# Notebook: fitting a three-helix minibinder to the helical face of FlgN

The target is FlgN, a flagellar export chaperone, here from Aminiphilus. The site is a long helical surface, and its chemistry is mixed. Leucines, valines and methionines offer greasy ground, but glutamines, serines, lysines and arginines run among them. A binder has to bury apolar side chains without stranding the polar groups beside them, and it has to answer the positive charges.

Target, FlgN: MVEKLVPLLEQQAQTLLELWNVVVQQREALREERLSSLQDLMKKAQALSSRARALEAAREKETNSLAGILGCAPVLSEFVPRLAEAEAGRLRSAGDGLCKAVLKLKSEMQILSRLVEQSTMLGELLIGEWRRLEGSFGTPTGGFDFRG

The binder is a 93-residue minibinder with three helices. In the starting model its placement on the target is unsettled, so no contact can be assigned to any of its residues with confidence.

Starting binder: NLYDLGKMTNELADGYFKINMQLIEIVMKKEGEDEEDEDDSEELRALKRELRILKYLLRLLKSDKEEDSEEKRQIIRDLEEEIKKVEEEIARQ

Predicted starting complex, target first:
């Protein structure tokens, strides 16, 4: 009864772990200013994000199908007591794997988001500081007066 | 709880899309593609910036001929729809 749902959960977990790995590489590329690496990683990440959404749609469909077969709400706590021990074990293990992948990705995304915000904020602060100084000199922005 | 995990998965995908837009902006600035009109309102500048970022990503995806999948085609369609929405909002300004 879980032969379709368990592989979907496992594929979701794998896709999120692949995305987690890309996020780590994006963080490293950003810190090292490897722009071509960032471009390649952003394309890969968009593909993985799209796959994650497709897998979630399929998982939701199969979860609802199993709930209909078992005559219960479409939640793990209702499925486990209605399944054979081996099936319940596999379903629980796949769910735990997905949970771990979600938490790993969430944590790394928070780190990347902070780094991106810090990089943007520092650039704006430097531009703002240049404008205050240039107000004293009357020189507009542009040309070789800026860093970067 | 599978329902909560599914919701979190979608939220992570949405959040990551937003982070990627910010990353694209950083790349564009380092490549010298950061032109804004000081006479535009803050709202109009934000819309024009979003449009530039979306068009940059679209060109990046379309220029990569090595990968052609239904996933890539769907991403391109979604981007084209979002670009149209932003262009319409700019026209209303």

Structures and outcomes here are all computed: the verdicts reflect predicted interface quality, and no experiment stands behind them.

## A13->P + I26->T + K30->Q

All three replacements fall in the binder's helix 1. A13 is small, I26 is greasy and K30 is charged. With the pose unsettled, none has a dependable target contact to lose.

This mutant's engagement with the target likely fades. The new side chains have no dependable contacts either. Proline fits poorly inside a helix, which may contribute, but the three changes are not separated. The baseline stays the starting design.

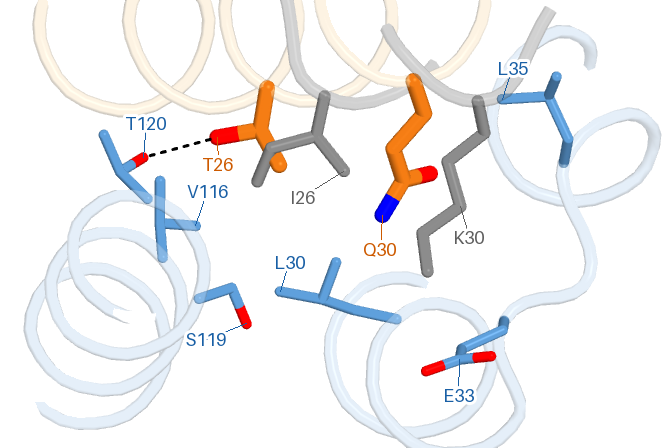
Close-up of I26->T and K30->Q on the binder, old side chains gray and new ones orange, with target residues L30, E33, L35, V116, S119 and T120 in blue. These views use one predicted model apiece and draw its polar contacts as dashes; the discussion ignores those that don't recur across predictions.

## A13->G

The same helix 1 alanine now becomes glycine, alone. Its surroundings on the target are still undefined.

By the model's reckoning, this mutant is about as good a binder as the baseline. No reliable contact appears, so the model gives no structural reason. The alanine is kept.

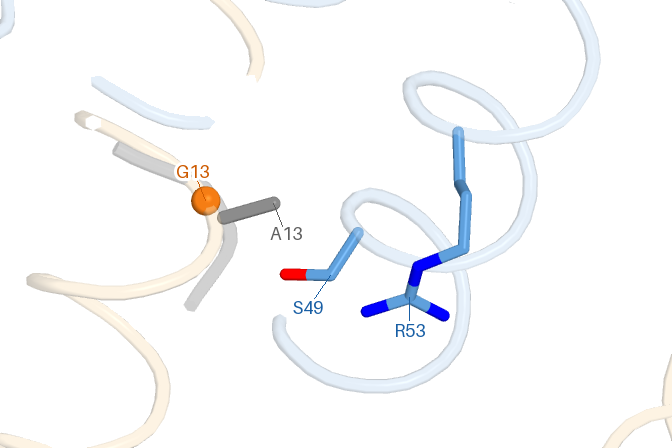
Close-up of A13->G on the binder, with target residues S49 and R53.

## F17->Y + I19->L + E71->A

Two replacements sit in helix 1: F17 gains a hydroxyl, and I19 swaps one greasy shape for another. The third, in helix 3, removes the charge of E71. No old contact can be named.

With the baseline as reference, the trio keeps predicted affinity about where it was. The pose remains unsettled, so nothing can be read from contacts. Two of the changes are mild, which may be why little moves. None is carried forward.

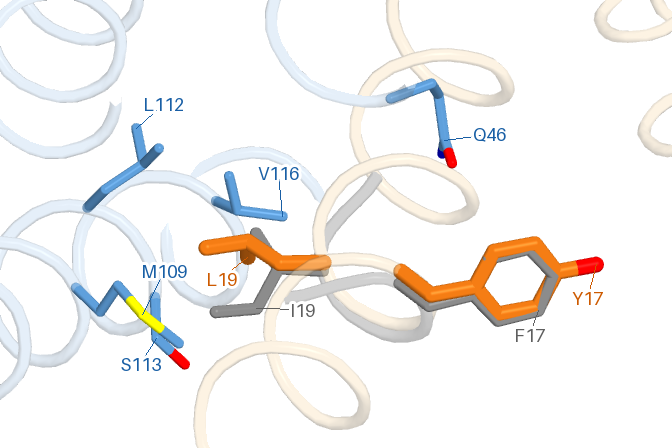
Close-up of I19->L and F17->Y on the binder, with target residues Q46, M109, L112, S113 and V116.

## E31->S

E31 lies toward the end of helix 1. Serine replaces its long acidic side chain with a short, neutral, polar one. What the glutamate touches is not yet clear.

If I had to sum up this mutant's predicted binding in a word, it'd be neutral. The serine has no dependable contact, and the model offers no explanation. E31 stays.

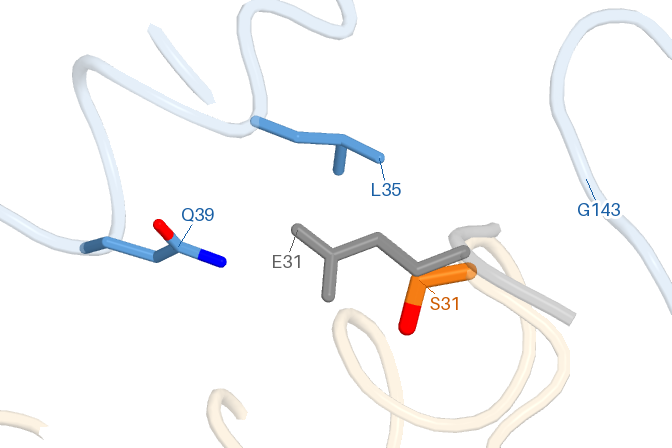
Close-up of E31->S on the binder, with target residues L35, Q39 and G143.

## Q74->L + I75->A + D78->F

These replacements cluster in helix 3. Polar Q74 becomes greasy, bulky I75 becomes small, and acidic D78 becomes a large aromatic. None of the old residues has an assignable contact.

This mutant's engagement with the target likely intensifies, by a large margin. The binder now takes a settled predicted pose. L74 lies at the edge of the target's S50 and A54, A75 packs against Q46, and F78 rests against R53. The added apolar and aromatic surface probably helps, though the trio cannot be credited residue by residue. All three enter the baseline.

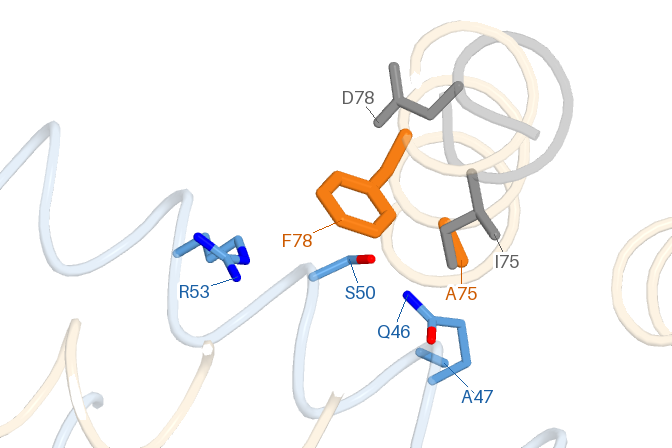
Close-up of I75->A and D78->F on the binder, with target residues Q46, A47, S50 and R53.

## L12->T + I26->V + L79->F

With a settled pose, old contacts can be named. L12 in helix 1 sits among the target's V102, L105, K106 and M109. I26, further along, packs against V116, and L79 in helix 3 packs against Q46.

By the model's reckoning, this mutant is a far weaker binder than the baseline. The pose becomes unsettled again, and the replacements have no dependable contacts. Threonine is smaller and more polar than leucine, so poorer filling of the greasy site around L12 is a plausible cause, but the other two changes may share the blame. The baseline is unchanged.

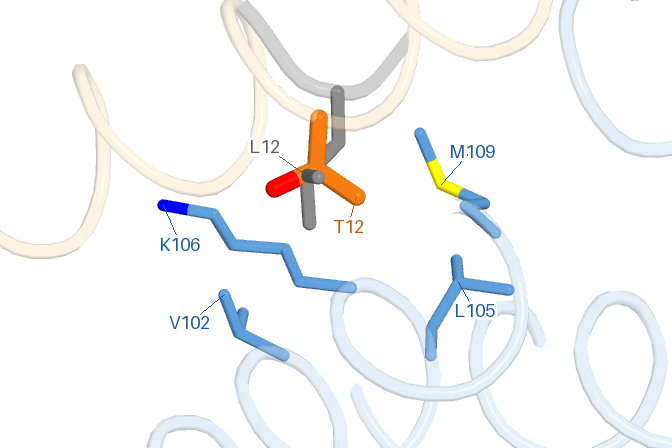
Close-up of L12->T on the binder, with target residues V102, L105, K106 and M109.

## I24->A

I24 in helix 1 packs against the target's M42. Alanine keeps the apolar character but removes most of the bulk.

With the baseline as reference, this replacement raises predicted affinity. A24 only grazes M42. Elsewhere, the binder's N20 gains a hydrogen bond to the target's Q46, while L57 loses its packing there. The gain may come from relieving bulk near M42, but the contacts do not establish it. A24 joins the baseline.

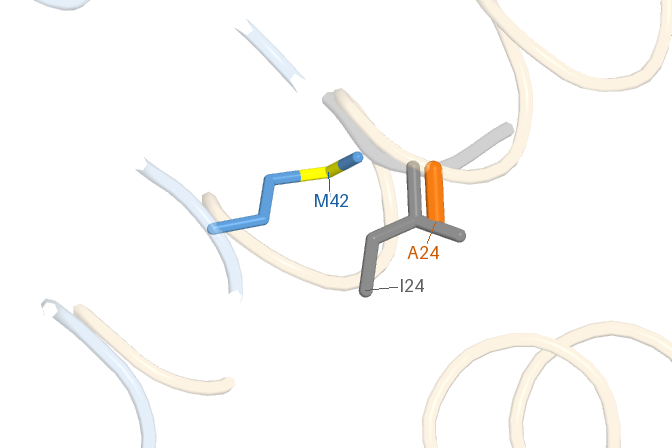
Close-up of I24->A on the binder, with target residue M42.

## Y16->Q

Y16 in helix 1 packs against the target's V23, Q26, A45 and M109, and also hydrogen-bonds to Q26. Glutamine replaces the aromatic ring with a slimmer amide.

If I had to sum up this mutant's predicted binding in a word, it'd be better. Q16 keeps the hydrogen bond to Q26 and the packing on A45 and M109, exchanging V23 for L19. L57 gains packing on M42, while N20 loses its bond to Q46. A polar side chain that still packs seems to suit this mixed patch. Q16 is carried forward.

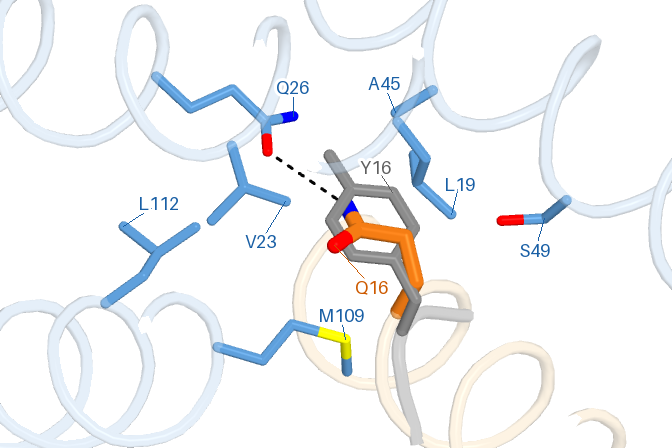
Close-up of Y16->Q on the binder, with target residues L19, V23, Q26, A45, S49, M109 and L112.

## L61->W + D64->W + L79->H

L61 in helix 2 packs against the target's K43 and Q46. D64, in the following loop, packs against K43 and forms a salt bridge with it. L79 in helix 3 packs against Q46. The replacements bring two large aromatics and a histidine.

This mutant's engagement with the target likely fades, and heavily. W61 adds contact with M42, W64 touches K43 and A47, and H79 stays on Q46. The salt bridge is gone, however, and L23, V27 and L57 lose packing on Q26, L38 and M42. Losing the negative charge opposite K43 is a likely part of the cost, not a proven sole cause. The baseline stands.

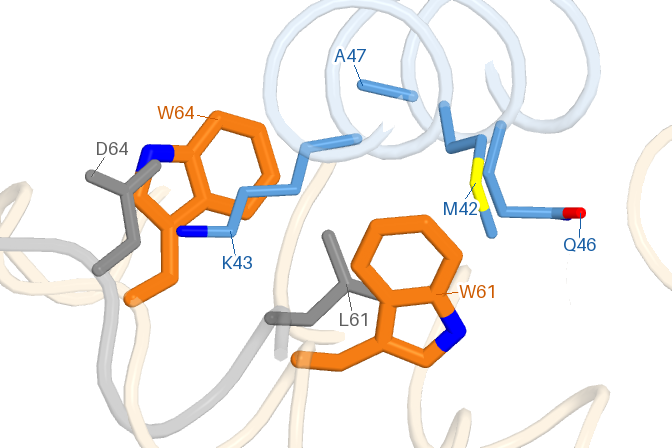
Close-up of L61->W and D64->W on the binder, with target residues M42, K43, Q46 and A47.

## T9->I

T9 in helix 1 packs against the target's L16. Isoleucine is larger and fully apolar.

By the model's reckoning, this mutant is about as good a binder as the baseline. I9 keeps L16 and adds L98 and V102. Nearby, L5 also reaches V102, while L2 moves from L9 to L76. The extra greasy contact brings no clear predicted benefit, and the contacts do not say why. T9 stays.

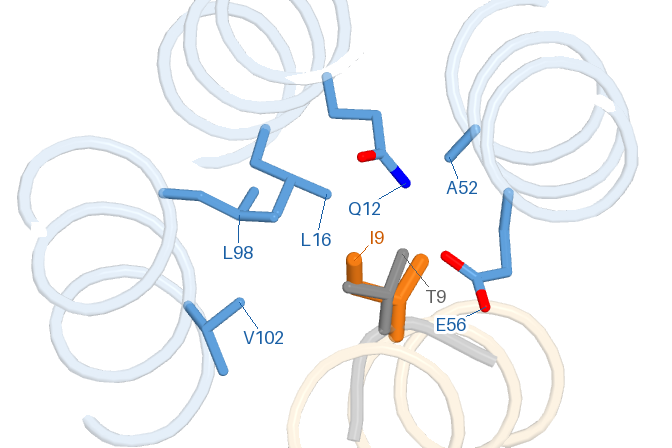
Close-up of T9->I on the binder, with target residues Q12, L16, A52, E56, L98 and V102.

## D14->E

D14 in helix 1 forms a salt bridge with the target's R53. Glutamate carries the same charge on a longer side chain.

With the baseline as reference, this replacement keeps predicted affinity about level. E14 retains the salt bridge to R53. The preserved charge probably matters more here than the added length. D14 remains in the baseline.

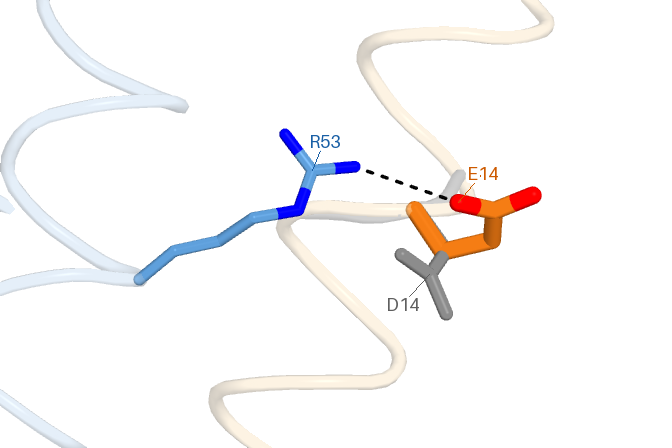
Close-up of D14->E on the binder, with target residue R53.

## A75->Q

A75 in helix 3 packs its small side chain against the target's Q46. Glutamine is longer and polar.

If I had to sum up this mutant's predicted binding in a word, it'd be worse, and by a wide margin. Q75 still packs against Q46 and even gains a hydrogen bond to S50. Meanwhile A13 loses its backbone hydrogen bond to R53, Q16 loses M109, and L57 loses M42. The larger side chain likely disturbs a close fit, at a cost the new bond does not repay. A75 is retained.

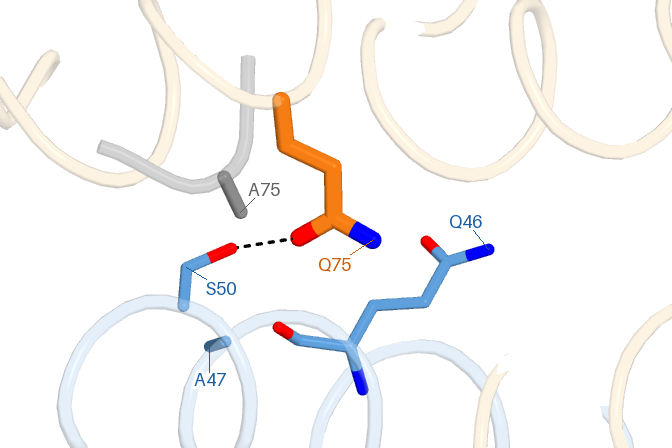
Close-up of A75->Q on the binder, with target residues Q46, A47 and S50.

## Y3->M + N20->L + E71->G

In helix 1, Y3 lightly touches the target's E60, N64 and P74, while N20 packs against M42 and hydrogen-bonds to Q26 and to the backbone of M42. In helix 3, E71 packs against A47 and R51.

This mutant's engagement with the target likely remains about steady. M3 grazes R59 instead. L20 gives up both hydrogen bonds but packs on M42, A45 and Q46, and G71 keeps only light contact. The greasy packing of L20 may offset its lost polar bonds, though the combined result cannot prove that balance. None of the three is adopted.

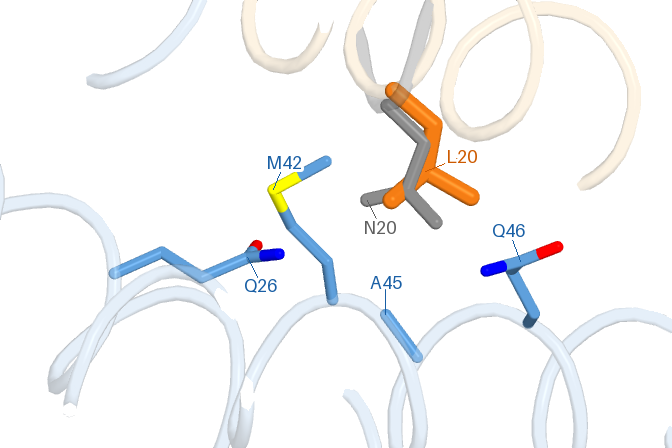
Close-up of N20->L on the binder, with target residues Q26, M42, A45 and Q46.

## L23->K + I26->F + K29->H

All three are in helix 1. L23 packs among the target's Q26, L30, M42 and V116. I26 lies lightly against L30, V116, S119 and T120, and K29 lightly meets E124.

By the model's reckoning, this mutant is a far weaker binder than the baseline. K23 hydrogen-bonds to Q26 and keeps M42 and V116, but loses L30. F26 turns to L35 and F144, and H29 has no lasting contact. A charged lysine in L23's largely greasy surroundings is a likely liability, although the changes are not isolated. The baseline is unchanged.

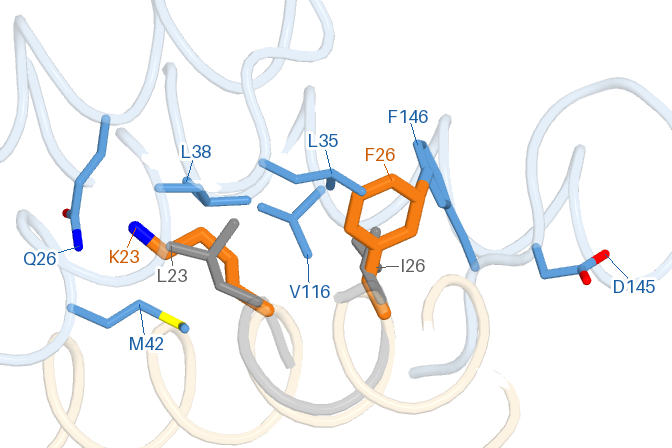
Close-up of L23->K and I26->F on the binder, with target residues Q26, L35, L38, M42, V116, D145 and F146.

## Y3->K + L5->F + L57->H

Y3 again starts with light contacts to the target's E60, N64 and P74. L5, also in helix 1, packs against L98 and C99, and L57 in helix 2 packs against M42.

With the baseline as reference, the trio lowers predicted affinity sharply. K3 finds no lasting contact, F5 shifts to C99 and V102, and H57 moves to Q46. A13's backbone bond to R53 and Q16's packing on M109 also disappear. Replacing leucine with more polar histidine beside M42 may hurt, but the shares are unknown. All three original residues stay.

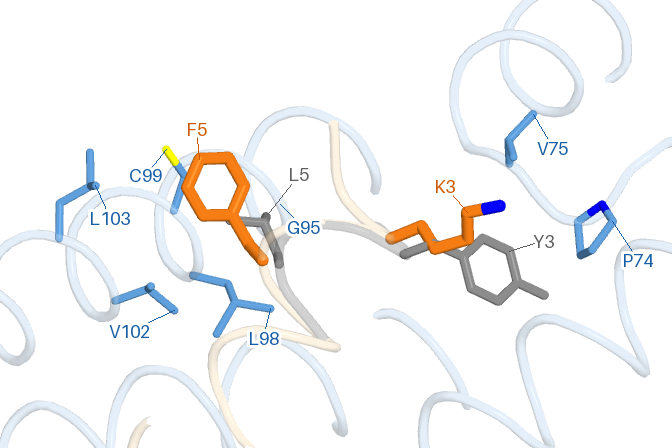
Close-up of L5->F and Y3->K on the binder, with target residues P74, V75, G95, L98, C99, V102 and L103.

## F78->L

F78 in helix 3 packs against the target's R53. Leucine is still greasy, but smaller and not aromatic.

If I had to sum up this mutant's predicted binding in a word, it'd be worse. L78 barely reaches S50 and loses R53. Q16 and N20 gain hydrogen bonds to S49 and Q46, but A13's backbone bond to R53, Q16's bond to Q26 and L79's packing on Q46 are lost. An aromatic ring probably suits the arginine better than leucine does. F78 is kept.

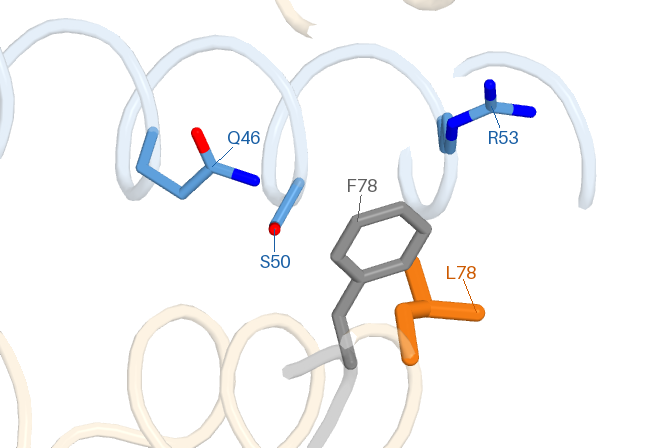
Close-up of F78->L on the binder, with target residues Q46, S50 and R53.

## The best design

The best design overall is the baseline carrying Q74->L, I75->A, D78->F, I24->A and Y16->Q. It is predicted to bind far better than the start.

Final binder: NLYDLGKMTNELADGQFKINMQLAEIVMKKEGEDEEDEDDSEELRALKRELRILKYLLRLLKSDKEEDSEEKRLAIRFLEEEIKKVEEEIARQ

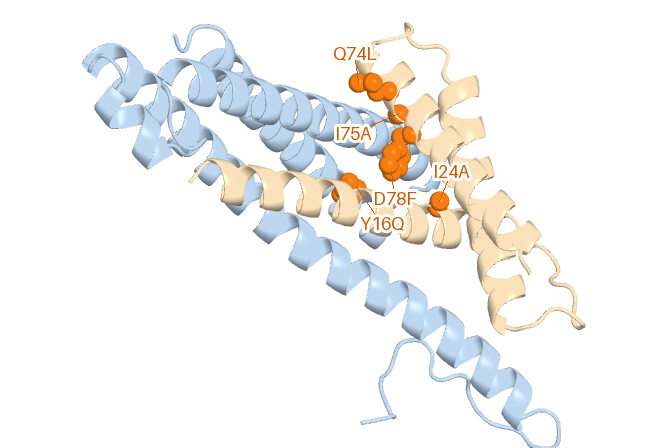
The whole final complex, target pale blue and binder pale orange, with side chains that differ from the start shown as orange spheres.

## What this target wants from a binder

The predictions favor a helix 1 with a greasy stripe. L5 meets the target's L98 and C99, L12 fills the site around V102, L105 and M109, and L23 covers L30, M42 and V116. Leucine is the safe choice at all three, though each was replaced only alongside other residues. At position 24, small alanine is favored over isoleucine.

Polar groups belong where they have partners. Q16 serves the target's Q26 while still packing, and position 14 wants an acid for R53, with aspartate and glutamate about equal. D64 pairs with K43, and keeping that acid looks prudent. N20 bonds well, but leucine there was tolerated in a combined mutant.

In helix 3, position 75 wants alanine against Q46, and position 78 wants phenylalanine against R53. L74 arrived with them, so its own share is unknown.

What to avoid, then, is extra bulk at position 75, loss of the aromatic at 78, and, more tentatively, polar or charged replacements for the buried leucines. More contact is not automatically better: T9->I adds greasy packing without a clear predicted gain, and A75->Q adds a hydrogen bond yet is predicted to bind far worse.